# Side-chain substitutions in a minibinder for Bacteroidales GTP cyclohydrolase

Target, GTP cyclohydrolase from Bacteroidales: MIIAVLTYKIELSEVEKHLEKHRMYLDKYYSSGKFIASGAQNPRIGGIILMNTTKDDAQILIKEDPFFRNNIAEYELIEFSPTKYQVGFEQFIKR

Starting minibinder: SIPTIVRQSRQQFRAMEDRLRQTGERVKANRNGNPILLAYLQKKYRKYRDIVNRLRRRLQEHEAELQALIARGEASPEDATQ

A model of the two together, with the target as the first chain:
Amino acid sequence: MIIAVLTYKIELSEVEKHLEKHRMYLDKYYSSGKFIASGAQNPRIGGIILMNTTKDDAQILIKEDPFFRNNIAEYELIEFSPTKYQVGFEQFIKR
Amino acid sequence: SIPTIVRQSRQQFRAMEDRLRQTGERVKANRNGNPILLAYLQKKYRKYRDIVNRLRRRLQEHEAELQALIARGEASPEDATQ
């Protein structure tokens, strides 16, 4: 499982101009089941994407993000294996 | 609006500056520790520094735009206090 940590490289007013296309990208991978959840960090210095995929696949997927393609954010990929979790979360742990 | 952009830019800049400071403290605390962790922290520090420098420049530009609007009577001095 992957946590993608995004840190904005540019001011929020410019980030917001790309937000609609970024959300469309997220929706594509929610529909495929590769993305589980996403949201802004608090304070809003970036975002987080929780992915059900491999690190190698995640490195490919982030290159499709409009935020990556337009140099809007820096990406850090953290891989982990969930060993303890809430009832119902097991549906997101396959593969 | 320019006053909204200035407020948002200040909040973002302050948050990133705080992250840069915290990362610098971690670099100092780990300079004789795990070399893998130290290299990671130094890389993060450099990335955050570059972002902070960019955000500082943009904030200064927006603040100048706001002051110009105030001078022309197109914004109020209260718009600069947030």

All structures and binding outcomes here were computed, and none was measured in an assay.

## Ile51→Val

I'd call Ile51→Val a loser for predicted binding. On the binder's second helix, Ile51 had rested against target Lys9, whereas valine only grazed target Tyr8 and Lys9. Being one carbon shorter probably left it out of reach. The starting design remained the template.

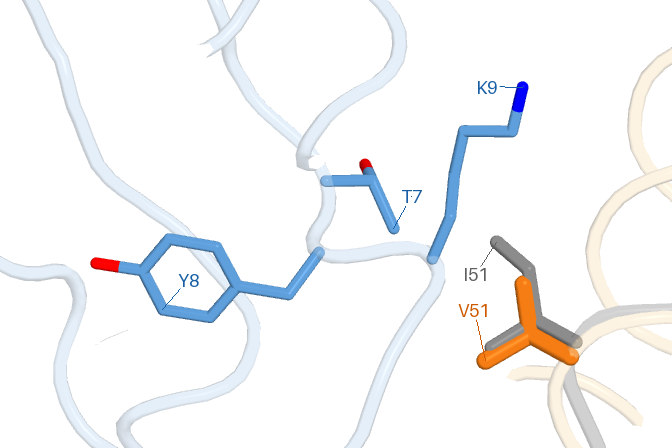
Ile51→Val near target Thr7, Tyr8 and Lys9, with the old side chain gray, the new one orange and target residues blue. Here and below, any dashes link polar atoms that lie close in one sampled model; the text goes by what most predictions agree on, which may be fewer bonds.

## Ile5→Pro, Gln8→Asn and Arg54→Lys

Together, Ile5→Pro, Gln8→Asn and Arg54→Lys sharply weakened predicted binding. In the first helix, proline lost Ile5's contact with target Ser13, and the shorter asparagine lost Gln8's hydrogen bonds to target Glu16 and the Ser13 backbone. In the second, lysine gave up Arg54's hydrogen bond to the target's Lys9 backbone. Any of these could have mattered, and none was kept.

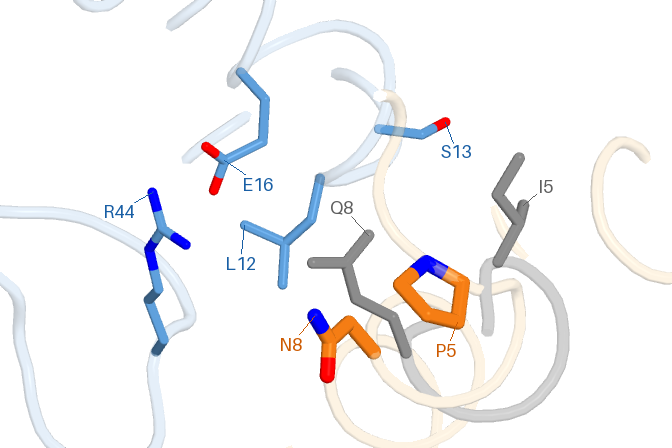
Gln8→Asn and Ile5→Pro near target Leu12, Ser13 and Glu16.

## Gln12→Glu, Lys44→Glu and Ile51→Val

The thing to know about Gln12→Glu, Lys44→Glu and Ile51→Val is that the combination greatly weakened the predicted interaction. It had no reliable placement and was dropped. In the template, first-helix Gln12 hydrogen-bonded to the backbone of target Ile10 and Leu12, and second-helix Lys44 formed a salt bridge with target Glu76. The new negative charges may have been repelled by target Glu11 and Glu76, though their effects can't be separated from the valine's.

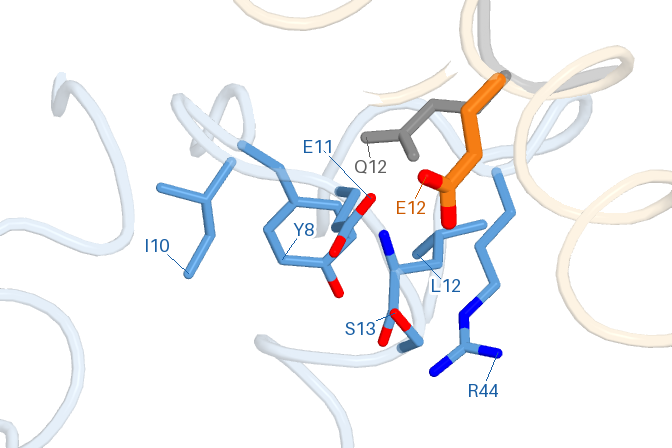
Gln12→Glu, laid onto the earlier design's pose, near target Ile10, Glu11 and Leu12.

## Ala68→Glu

For Ala68→Glu, the predicted effect on binding was essentially null. Neither side chain made lasting target contact from this spot late in the second helix, which probably explains why the charge was tolerated. The template stayed unchanged.

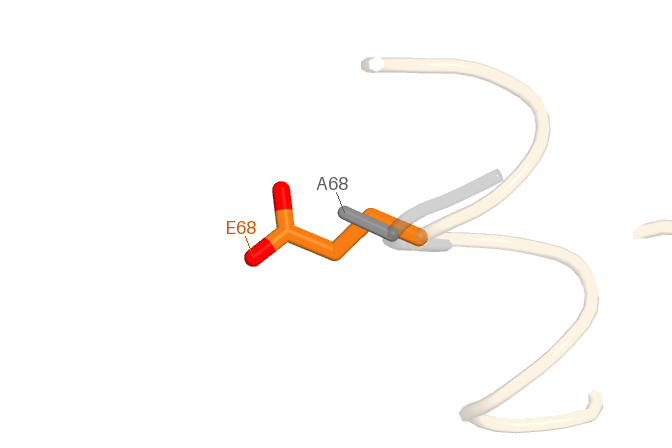
Ala68→Glu, with no target residue close enough to draw.

## Ala15→Lys

I'd call Ala15→Lys a heavy loser for predicted binding. First-helix Ala15 had sat against target Pro43, and the lysine candidate couldn't be placed with confidence. A long, positive side chain may be awkward so near target Arg44, but that is only an inference. Alanine stayed.

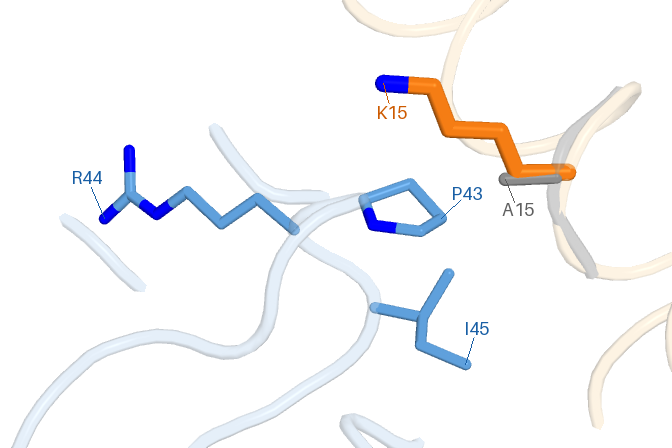
Ala15→Lys near target Pro43, Arg44 and Ile45.

## Met16→Ala and Arg19→Tyr

Met16→Ala with Arg19→Tyr severely weakened predicted binding and left the docking uncertain. In the template's first helix, Met16 lay against target Thr7 and Ile45, while Arg19 only brushed target Gln41 and Ile45. Removing methionine's hydrophobic bulk is a plausible cause, but the tyrosine could also have contributed. Both were discarded.

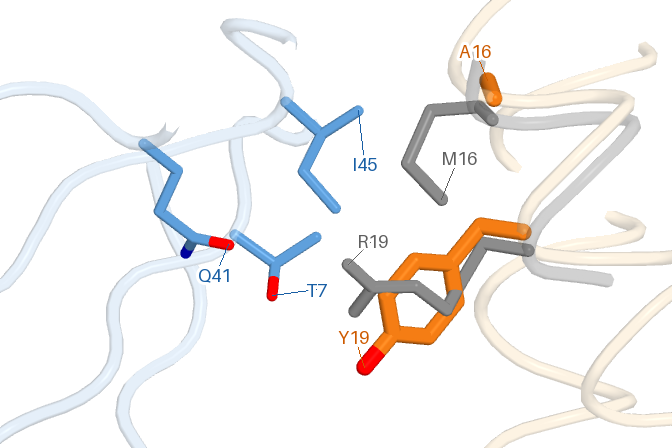
Met16→Ala and Arg19→Tyr near target Thr7, Gln41 and Ile45.

## Tyr48→Met

The thing to know about Tyr48→Met is that it left the predicted interaction about the same. Second-helix Tyr48 had skimmed target Thr7, and methionine made no persistent contact. Binder Arg19 and Leu55 picked up contacts with target Ile45 and Ile10, respectively, perhaps offsetting the loss of binder Lys44's salt bridge. The template was retained.

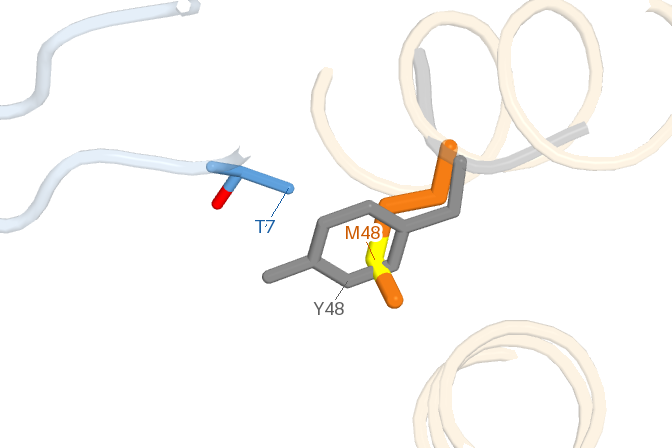
Tyr48→Met near target Thr7.

## Ala15→Asn and Tyr40→His

For Ala15→Asn with Tyr40→His, the predicted effect on binding was unfavorable. Asparagine preserved the contact with target Pro43, but histidine, on the second helix, lost Tyr40's hydrogen bond to target Glu76 and most of its packing there. Histidine's shorter reach is a reasonable suspect, although it wasn't tested alone. Neither was adopted.

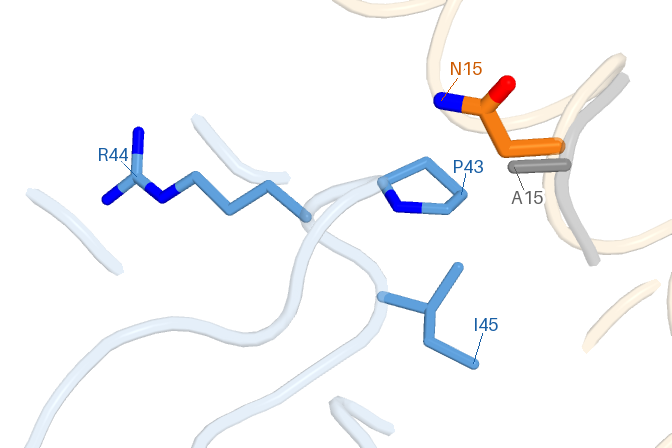
Ala15→Asn near target Pro43, Arg44 and Ile45.

## Gln12→Arg and Arg19→Leu

I'd call Gln12→Arg with Arg19→Leu a big loser for predicted binding. No dependable binding arrangement emerged, and the pair was dropped. Arginine may have been unable to reproduce the fit of Gln12's compact amide against the target's Ile10–Leu12 backbone, but the leucine's share is unknown.

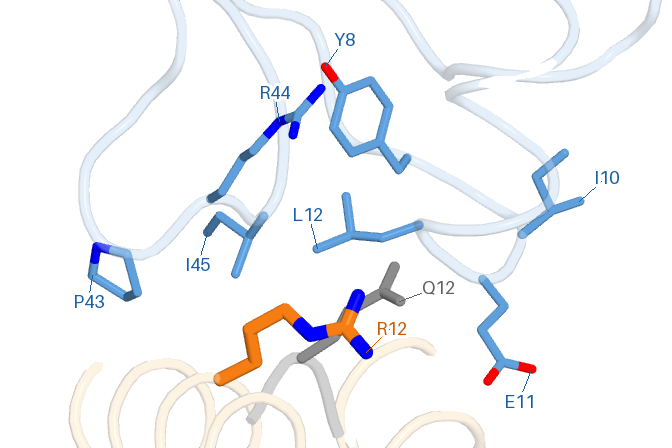
Gln12→Arg near target Ile10, Leu12 and Arg44.

## Ala15→Lys and Lys47→Met

Ala15→Lys with Lys47→Met weakened predicted binding. This time Lys15 settled against target Pro43 and Ile45, so lysine could be accommodated there. On the second helix, uncharged Met47 still touched target Glu74 but lost Lys47's salt bridge to it. The contacts don't explain why this pair suffered less than Ala15→Lys alone. The template stood.

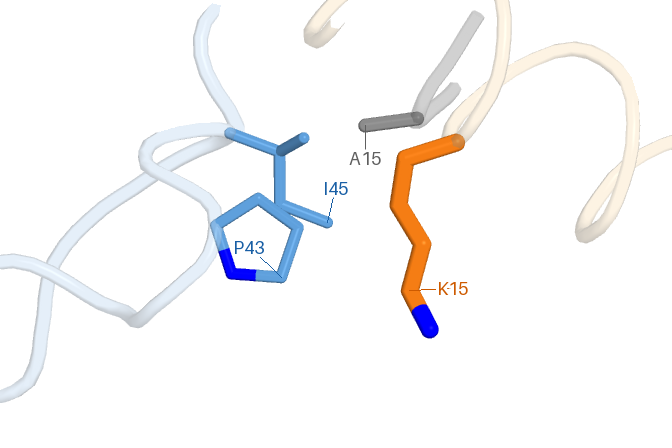
Ala15→Lys near target Pro43 and Ile45.

## Arg54→His

The thing to know about Arg54→His is that it strengthened the predicted interaction. Histidine kept the contact with target Ile10, and binder Leu55 now reached that residue too. Yet the hydrogen bond to the target's Lys9 backbone disappeared, as did binder His62's contacts with target Glu11. The compact ring may have allowed snugger packing around Ile10, outweighing those losses. This candidate became the template.

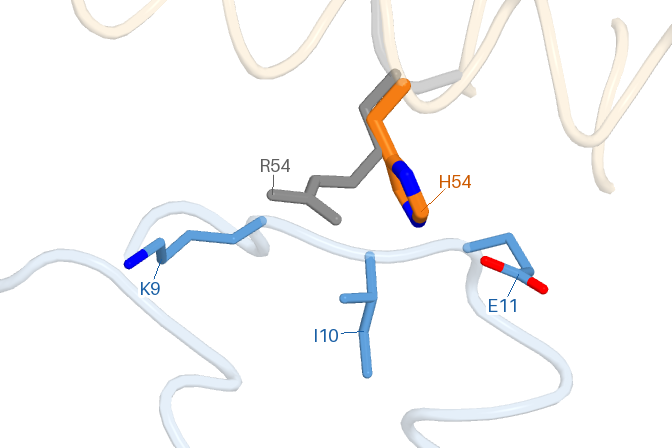
Arg54→His near target Lys9, Ile10 and Glu11.

## Gln12→Asn

For Gln12→Asn, the predicted effect on binding was strongly unfavorable. Asparagine held on to the backbone of target Leu12 but lost the hydrogen bond to Ile10 and the packing against Glu11. Binder Ile5 and Leu55 also lost contacts, though His62 regained its own. The same amide on a shorter stalk apparently couldn't span both backbone sites, so Gln12 stayed.

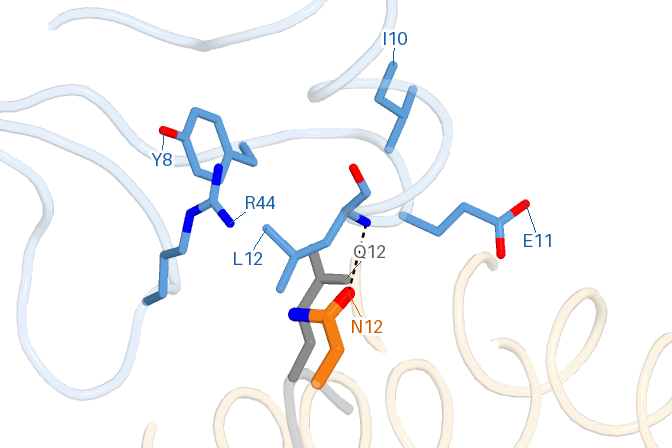
Gln12→Asn near target Ile10, Glu11 and Leu12.

## Arg19→Gln and Ile51→Leu

I'd call Arg19→Gln with Ile51→Leu a major loser for predicted binding. Locally it looked fine: glutamine met target Ile45, and leucine touched target Ile10 as well as Lys9. However, binder Lys44 and Lys47 both lost their salt bridges, and binder Met16 came away from target Thr7. The new shapes may have shifted the helices, at a cost that added contacts didn't repay. Neither was kept.

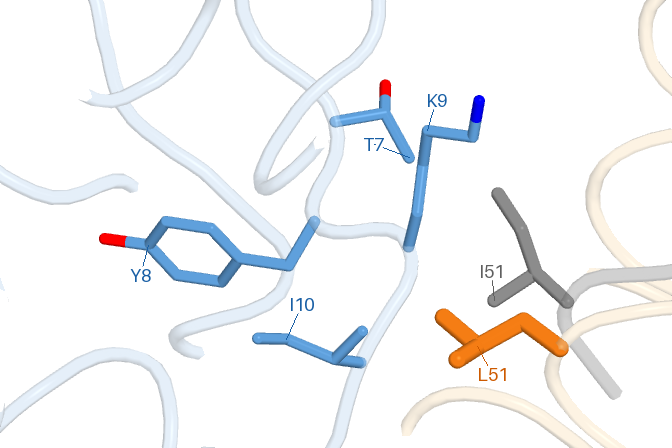
Ile51→Leu near target Tyr8, Lys9 and Ile10.

## Ser9→Gly and Ala75→Val

Ser9→Gly with Ala75→Val improved predicted binding. Glycine removed first-helix Ser9's faint touch on target Glu11, and loop position 75 stayed clear of the target throughout. Binder His54 gained a hydrogen bond to Glu11. Losing the serine side chain may have let that glutamate reposition, but neither substitution was isolated. Both entered the template.

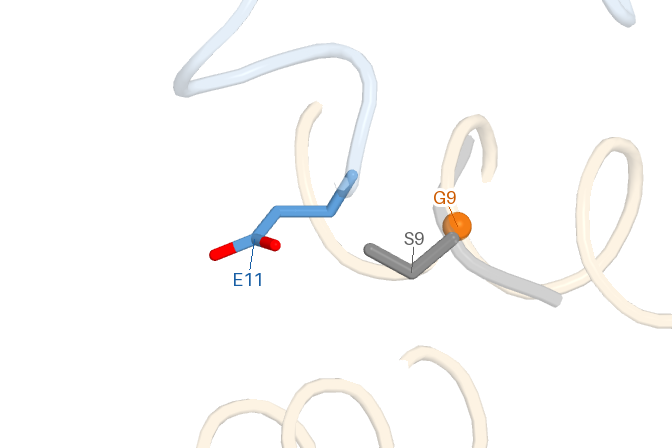
Ser9→Gly near target Glu11.

## Ser1→Asp, Tyr48→Asp and Thr81→Pro

The thing to know about Ser1→Asp, Tyr48→Asp and Thr81→Pro is that together they strengthened the predicted interaction. None of the new residues held a target contact, and positions 1 and 81 lay in the binder's terminal loops. Instead, binder Arg19 gained packing and a hydrogen bond with target Thr7, while binder Lys44's salt bridge went. Asp48 might have made room for Arg19 or attracted it, though the credit belongs to the set. All three were carried forward.

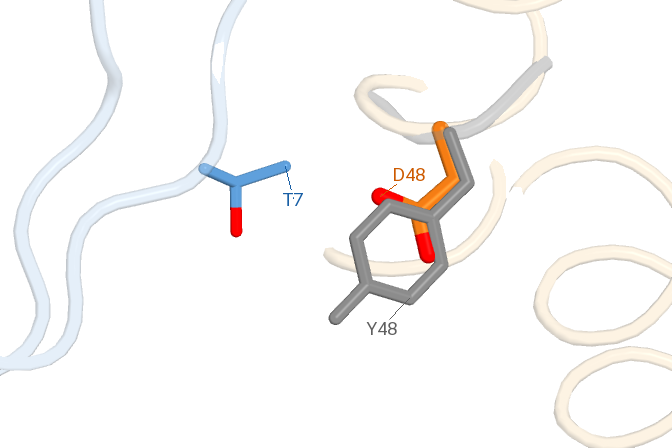
Tyr48→Asp near target Thr7.

## Gln12→Leu and Arg58→Gln

For Gln12→Leu with Arg58→Gln, the predicted effect on binding was very unfavorable, with no trustworthy placement. Leucine's side chain can't form Gln12's hydrogen bonds, and neutral glutamine can't replace second-helix Arg58's salt bridge to target Glu11. Two polar anchors on one target loop were probably lost at once. The template was left as it was.

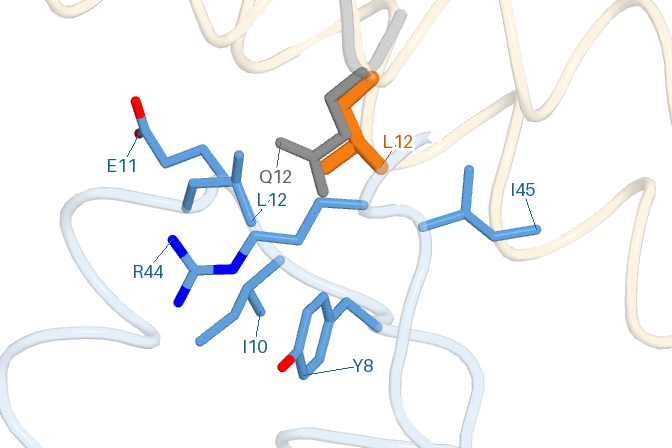
Gln12→Leu near target Ile10, Glu11 and Leu12.

## Gln12→Leu

I'd call Gln12→Leu alone a severe loser for predicted binding. Leucine lay against target Ile45, and both of Gln12's hydrogen bonds to the target backbone vanished. Binder Ala15 and Met16 lost target Pro43 and Ile45, respectively, suggesting that the first helix had shifted. This substitution was therefore enough for a large predicted loss even with Arg58 intact, and it was rejected.

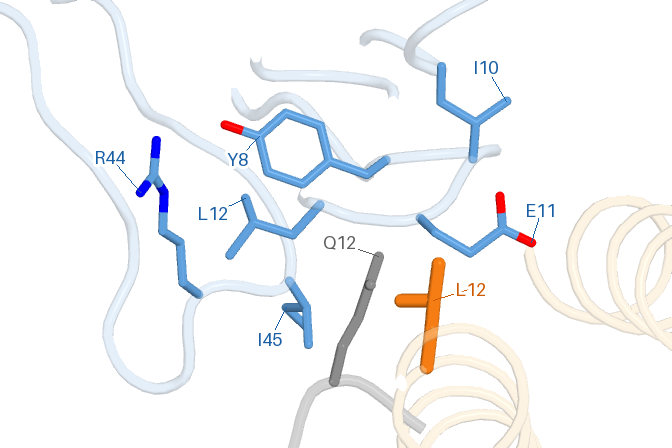
Gln12→Leu near target Ile10, Leu12 and Ile45.

## The final design and what the target wants

The best design carried Ser1→Asp, Ser9→Gly, Tyr48→Asp, Arg54→His, Ala75→Val and Thr81→Pro. It was predicted to bind far better than the start, with a confidently modelled interface.

Final sequence: DIPTIVRQGRQQFRAMEDRLRQTGERVKANRNGNPILLAYLQKKYRKDRDIVNHLRRRLQEHEAELQALIARGEVSPEDAPQ

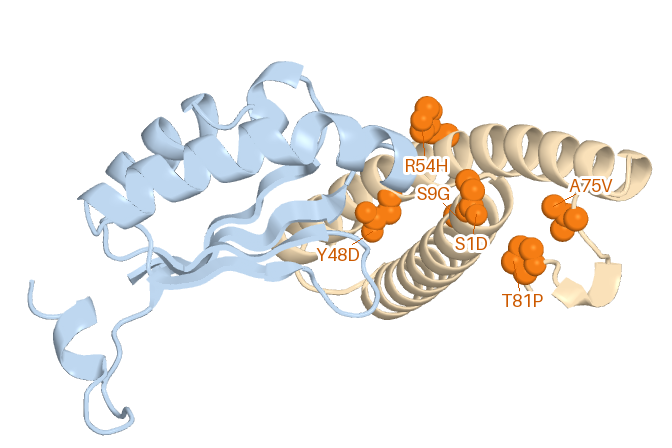
The final complex, with the target pale blue, the binder pale orange and side chains differing from the start as orange spheres.

Above all, the predictions favored glutamine at binder position 12, with the length and polarity to hydrogen-bond to the backbone of both target Ile10 and Leu12. Around that same target loop, they favored binder Ile51 against Lys9, His54 and Leu55 against Ile10 and Glu11, and a positive Arg58 paired with Glu11.

Elsewhere on the first helix, the favored design set Ile5 against target Ser13, a small Ala15 against target Pro43, and hydrophobic Met16 and hydrogen-bonding Arg19 over target Thr7 and Ile45. On the second, Tyr40's hydroxyl met target Glu76 and Lys47's charge met target Glu74. Support for most of these was less direct, coming from contacts or combined substitutions. Binder Lys44's salt bridge appeared dispensable, and position 48 needed no aromatic ring.

The predictions argued against replacing binder Gln12, shortening Ile51 or putting lysine at position 15, and suggested caution about placing acids opposite the target's glutamates.